The target is a protein-tyrosine-phosphatase from Arcicella, or possibly one domain of it: MFSFFQKKRDKNNPLFSNIHTDVHSHLIPGVDDGSPDMETSLQFLKALNNLGFKKIITTPHVMTDFYPNTSKDLIEKYNTLKERLVLENIDIDLQLGAEYFLDENFEHLIKNDDLLTFGDNHILIEMSFIEPYRELHQVLFNLISKGYKPILAHPERYPYFVNKLNKLDNIKDMGCAFQVNVLSLTNYYGKVVNKLAMQLFANNMVEFIGTDLHHNRHLSAIQNFPANMQKLVEKTKNLNNTL

The starting design is a helical minibinder of 75 residues: MPEEILLSLTEEELEQLREAVRELRRAAREARRTGEPLEERIRAVNPASLSAVAAHSFPGGIDDPGFERFLFELL

The site consists mostly of loops. The binder's first helix lies against target Phe129, Ile130, Arg157 and Pro159 and reaches the stretch from Gly190 to Val193. Its second helix presents arginines to target Glu131 and Asp65, while side chains from several parts of the binder gather around target Phe66. Every structure and outcome described here is computed rather than measured. Each step alters the incumbent, the best design so far, and substitutions always refer to the binder.

The first step changes alanine 55 to glycine and arginine 69 to glutamate. Predicted affinity is about the same. Neither position keeps steady contact with the target before or after, and the starting design remains the incumbent.

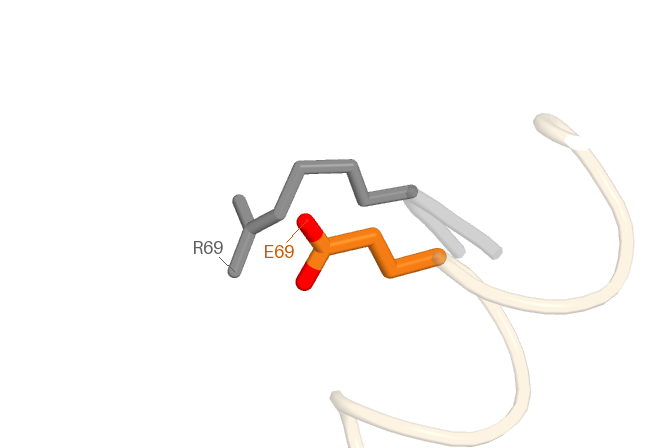
Arginine 69 to glutamate, with the old side chain gray and the new orange; target residues, blue in close-ups, are too distant to appear here. Each close-up shows one of several predicted models, with close polar atoms joined by dashes; the text counts only contacts that most of the models share.

Changing alanine 55 to serine and leucine 75 to isoleucine has no clear predicted effect. Ser55 stays off the interface, while Ile75 keeps target Phe66 and also reaches Met63. An added contact need not improve a design, and neither substitution is kept.

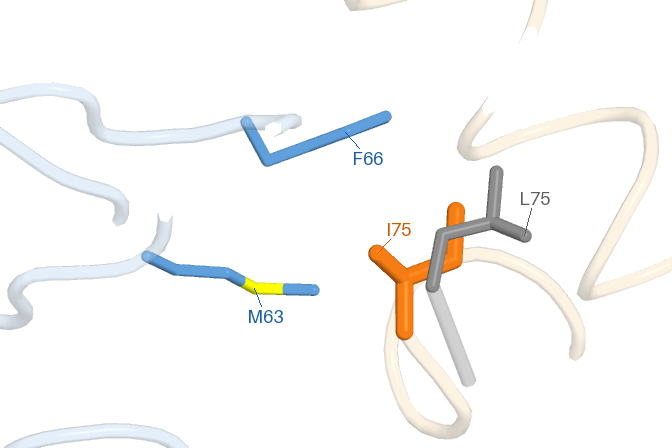
Leucine 75 to isoleucine, beside target Met63 and Phe66.

With alanine 28 to proline and leucine 75 to glutamate, the design underperforms in silico. Both original residues touch target Phe66, and the variant cannot be placed reliably. Proline may distort the second helix, or a charge may suit the aromatic ring poorly.

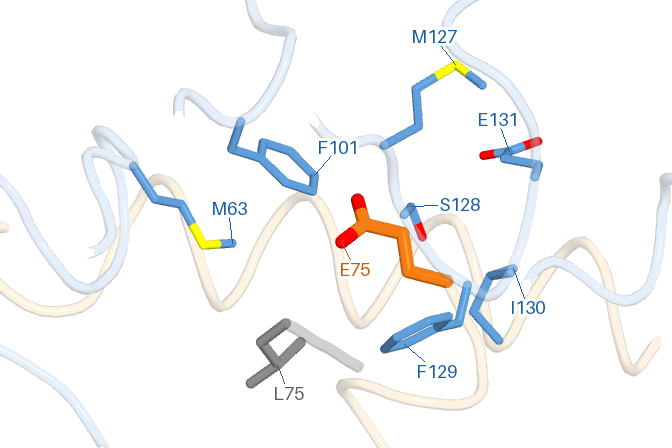
Leucine 75 to glutamate, overlaid on the incumbent's pose near target Met63, Phe101 and Ile130.

Glutamate 3 to aspartate with leucine 14 to proline gives lower predicted affinity. Glu3 forms a salt bridge with target Arg157, whereas Leu14 only grazes target Ile130. The variant's placement is uncertain, but proline lacks the backbone hydrogen a helix needs and could do harm even at a marginal contact.

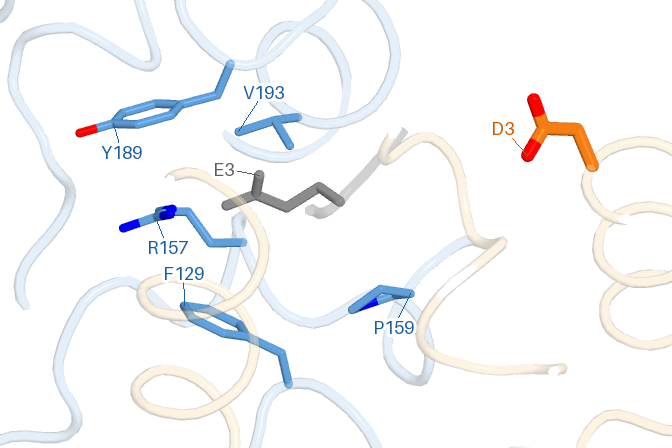
Glutamate 3 to aspartate, overlaid on the incumbent's pose near target Arg157, Pro159 and Val193.

Next come glutamate 4 to serine and arginine 18 to leucine, and the predicted effect is negative. Glu4 rests against target Gly190, and Arg18 hydrogen-bonds to the backbone of target Ile130. A leucine side chain cannot make that bond, which may be why no convincing complex emerges.

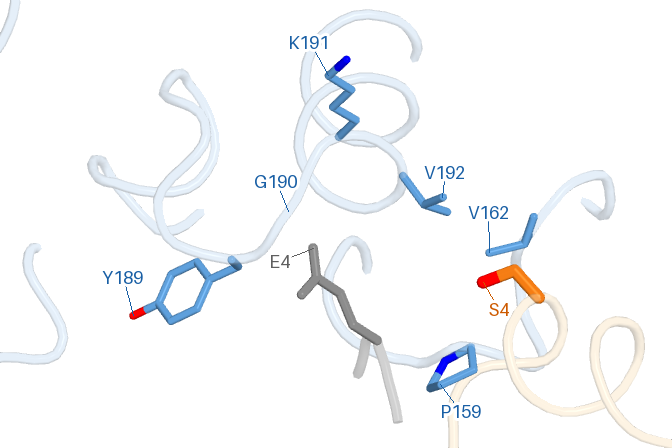
Glutamate 4 to serine, overlaid on the incumbent's pose near target Gly190, Lys191 and Val192.

Leucine 75 to valine leaves predicted affinity essentially unchanged. Valine still meets target Phe66, as leucine and isoleucine do, suggesting that several aliphatic shapes serve here. The incumbent keeps leucine.

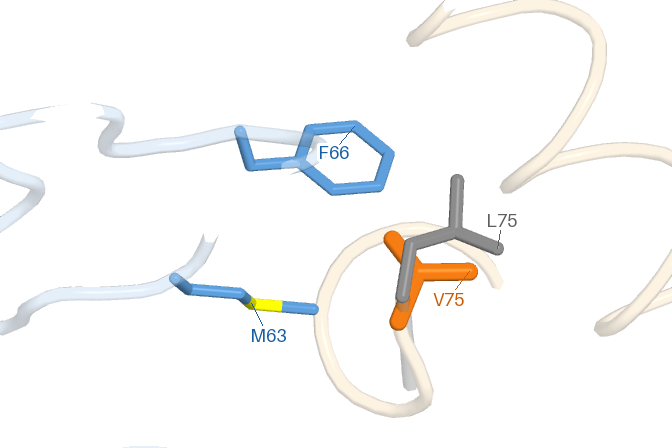
Leucine 75 to valine, beside target Met63 and Phe66.

Arginine 32 to histidine performs on a par with the incumbent in silico and is not adopted. Histidine retains contact with target Pro68 but gives up the salt bridge to Asp65 and the hydrogen bond to the Thr64 backbone. Those polar links appear dispensable.

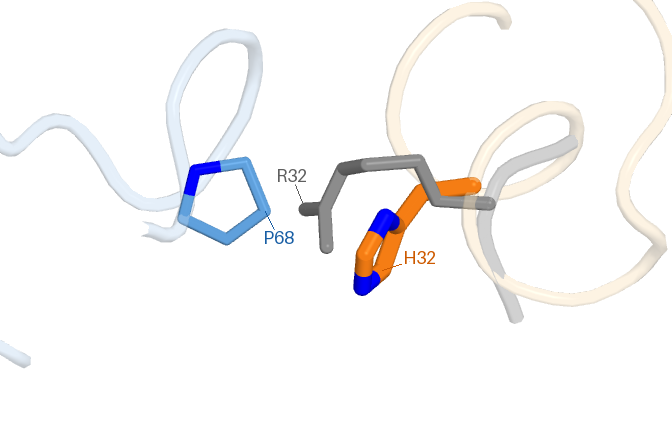
Arginine 32 to histidine near target Pro68, with the old binder overlaid on the new pose.

Phenylalanine 72 to tryptophan with leucine 74 to valine makes a better predicted binder, which becomes the incumbent. Position 72 still touches target Phe66, and position 74 target Ile130. Elsewhere, binder Arg18 gains a salt bridge to target Glu131, while binder Arg32 loses its bond to target Thr64. The broader tryptophan ring may cover Phe66 better, though the two substitutions cannot be credited separately.

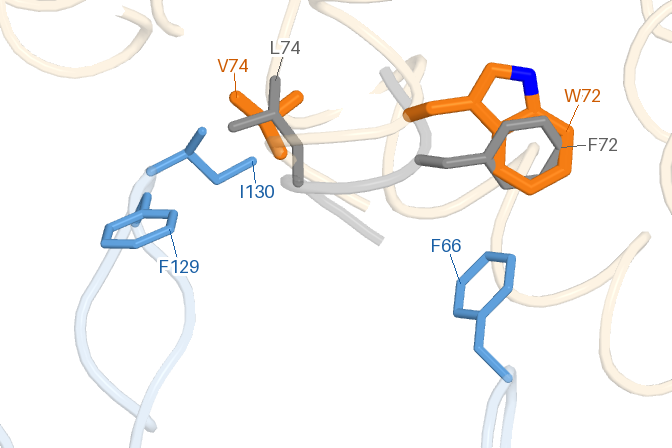
Leucine 74 to valine and phenylalanine 72 to tryptophan, with target Phe66, Phe129 and Ile130.

Glutamate 4 to serine, now alone, has a neutral predicted effect and is set aside. Glu4 only brushes target Gly190 and Lys191 in this incumbent, and serine makes no lasting contact. This points to the loss of Arg18 as the likelier problem in the earlier pair.

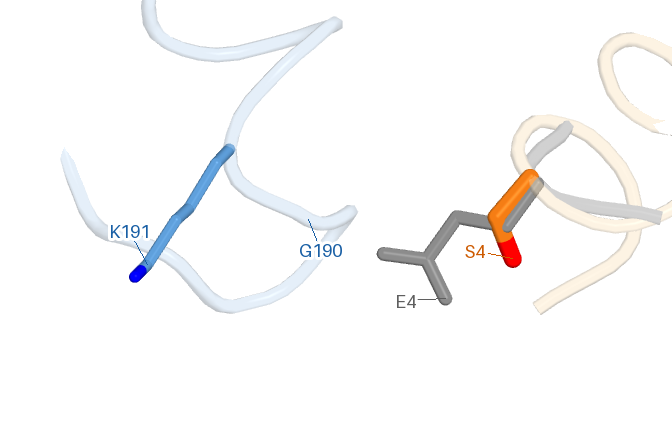
Glutamate 4 to serine, beside target Gly190 and Lys191.

After changing proline 2 to methionine, predicted affinity is higher. Proline has no stable partner, whereas the long, flexible methionine reaches target Phe129. This hydrophobic contact plausibly explains the gain, along with new contacts from binder Glu3 and Glu4 to target Tyr189 and Gly190. Met2 is carried forward.

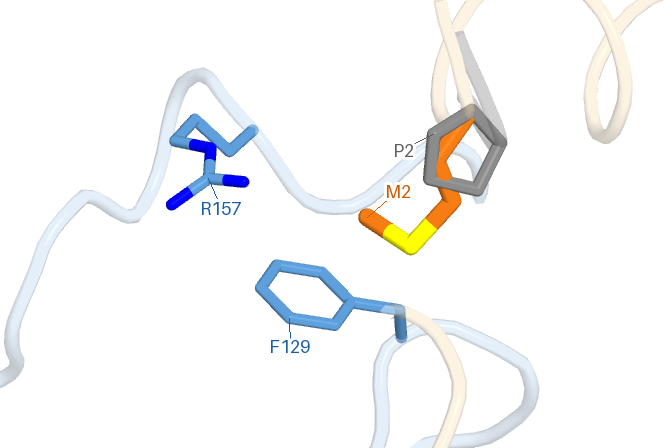
Proline 2 to methionine, beside target Phe129 and Arg157.

The next step combines arginine 18 to aspartate, arginine 25 to phenylalanine and arginine 32 to tryptophan. Predicted affinity is far lower, with no dependable binding geometry. In the incumbent, Arg18 pairs with target Glu131, Arg25 lies against target Asp65, Phe66 and Phe101, and Arg32 touches target Pro68. Removing positive charges and adding a negative one probably spoils the match to the target's acidic residues.

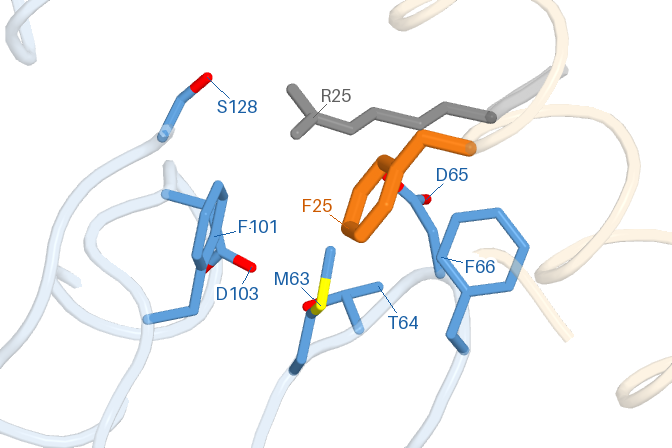
Arginine 25 to phenylalanine, overlaid on the incumbent's pose near target Asp65, Phe66 and Phe101.

Leucine 17 to alanine, leucine 38 to alanine and glutamate 73 to leucine produce a much poorer predicted binder. Position 17 nearly loses target Ile130, position 38 loses its faint contact with target Phe66, and position 73 still just skims target Phe129. These modest changes hardly explain so large a drop; the alanines may also leave gaps between the binder's helices.

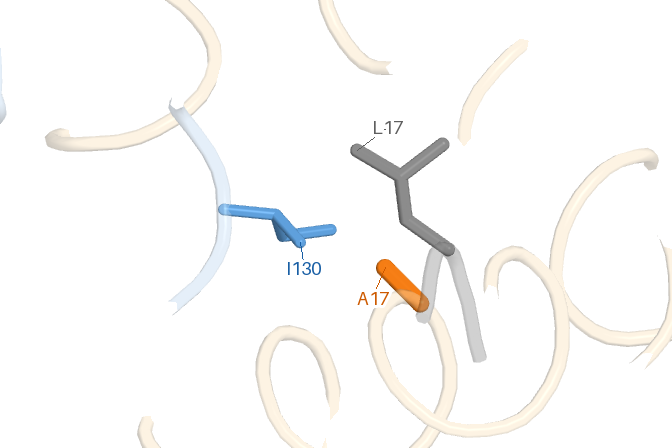
Leucine 17 to alanine, beside target Ile130.

For leucine 6 to glutamate, leucine 17 to isoleucine and leucine 38 to lysine, the predicted effect is strongly negative. The variant finds no trustworthy position. Leu6 normally sits among target Phe129, Ile130 and Pro159, where burying a charge is probably costly, though the changes near target Ile130 and Phe66 at the other positions may contribute.

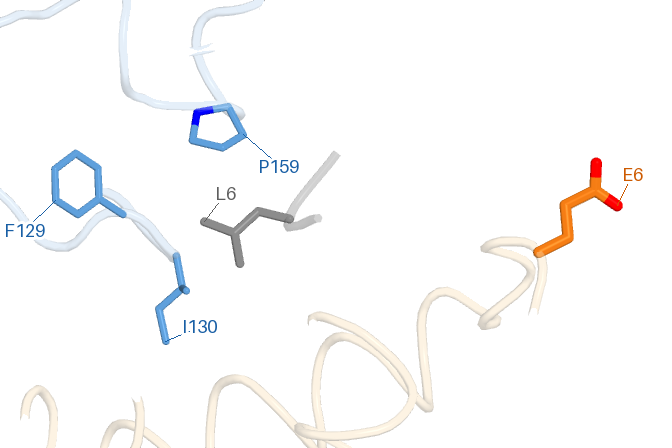
Leucine 6 to glutamate, overlaid on the incumbent's pose near target Phe129, Ile130 and Pro159.

A variant with leucine 6 to phenylalanine and leucine 75 to phenylalanine underperforms by a wide margin in silico, and its binding mode is unresolved. The leucines meet nonpolar surfaces around target Phe129 and Phe66, respectively. Hydrophobicity alone seems insufficient, since a rigid ring may be too bulky at either position.

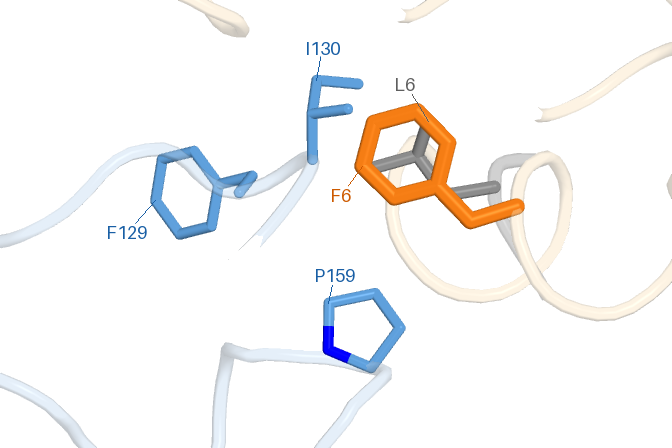
Leucine 6 to phenylalanine, with target Phe129, Ile130 and Pro159.

Glutamate 3 to valine with arginine 32 to histidine outperforms the incumbent in silico, and both are kept. Val3 gives up the salt bridge but still touches target Arg157 and Val193, adding Pro159 and Val192. His32 hydrogen-bonds to the target backbone at Phe66 instead of Thr64, and binder Glu4 gains bonds to the target backbone at Lys191 and Val192. Since histidine alone was neutral earlier, valine's fit to a largely nonpolar patch is an attractive explanation, but valine is not tested separately.

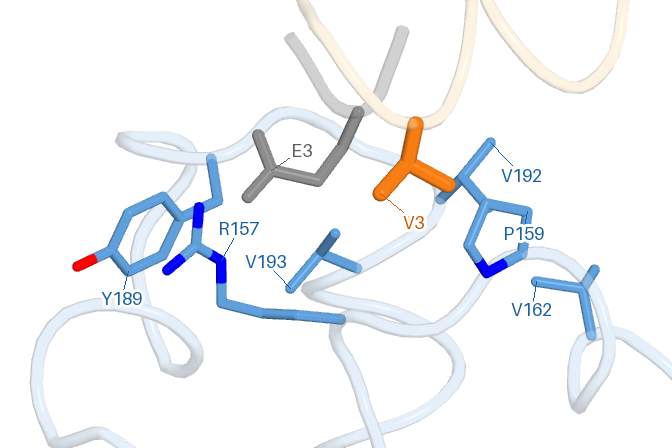
Glutamate 3 to valine, among target Arg157, Pro159, Val192 and Val193.

Changing alanine 28 to glutamine and leucine 38 to phenylalanine lowers predicted affinity. Both larger residues still reach target Phe66, but binder His32 loses its hydrogen bond there and binder Ile42 its contact, while binder Leu17 parts from target Ile130. Extra bulk may push the neighbouring side chains away.

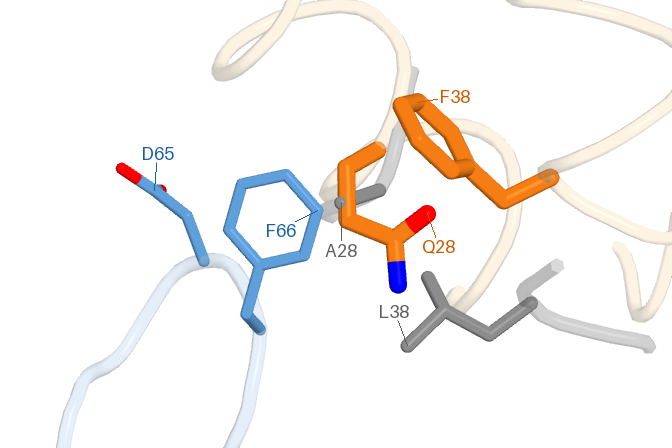
Alanine 28 to glutamine and leucine 38 to phenylalanine, beside target Asp65 and Phe66.

Arginine 33 to glutamate makes little difference to predicted affinity. Neither residue engages the target steadily, which probably explains why the charge can be reversed. Binder His32 gains a bond to the backbone of target Asp65, but the incumbent stands.

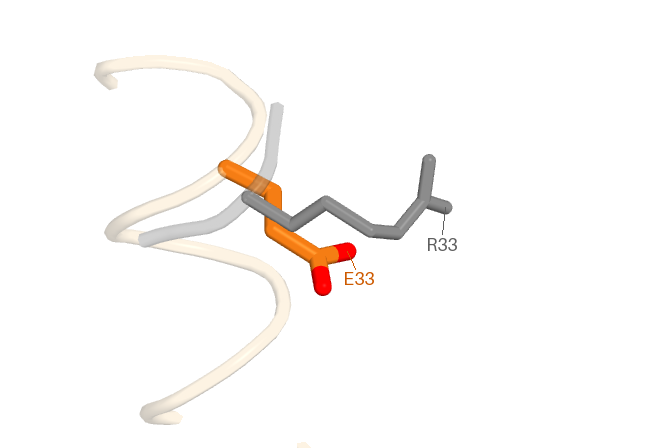
Arginine 33 to glutamate, with no target residue near enough to draw.

With leucine 38 to valine, isoleucine 42 to valine and arginine 69 to alanine, the predicted effect is positive, and all are retained. Both valines maintain contact with target Phe66, and binder Arg25 now reaches target Met63. Ala69 removes a positive charge that sits near target Arg217 in the incumbent. Less crowding or less repulsion could be responsible, although replacing Arg69 in the first step brought no gain.

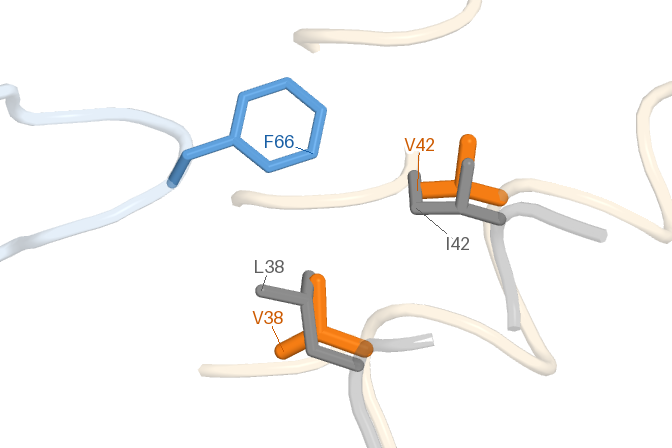
Leucine 38 to valine and isoleucine 42 to valine, beside target Phe66.

This is the best design overall, and a far better predicted binder than the start: MMVEILLSLTEEELEQLREAVRELRRAAREAHRTGEPVEERVRAVNPASLSAVAAHSFPGGIDDPGFEAFLWEVL

Its confidently modelled complex carries the new residues Met2, Val3, His32, Val38, Val42, Ala69, Trp72 and Val74.

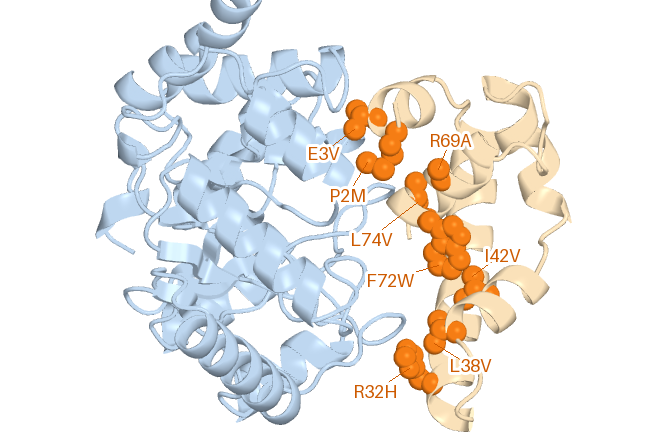
The whole final complex, with the target pale blue, the binder pale orange and side chains that differ from the start as orange spheres.

Against this target, the predictions favor two hydrophobic clusters with positive charge between them. In one, binder Met2, Val3, Leu6, Leu7 and Leu17 cover target Phe129, Ile130, Pro159, Val192 and Val193 with nonpolar, nonaromatic side chains. In the other, target Phe66 is enclosed by a small residue at binder position 28, compact aliphatic residues at 38 and 42, tryptophan at 72, and leucine, isoleucine or valine at 75, with His32 bonding to its backbone. Between them, binder Arg18 and Arg22 pair with target Glu131, while binder Arg25 and Arg29 face target Asp65.

The changes to avoid are inferred from combined substitutions, so each is less certain individually. The predictions disfavor proline within the second helix, stripping that helix of its interface arginines, charges at positions 6, 38 or 75, added bulk at 6, 28, 38 or 75, and trimming positions 17 and 38 to alanine.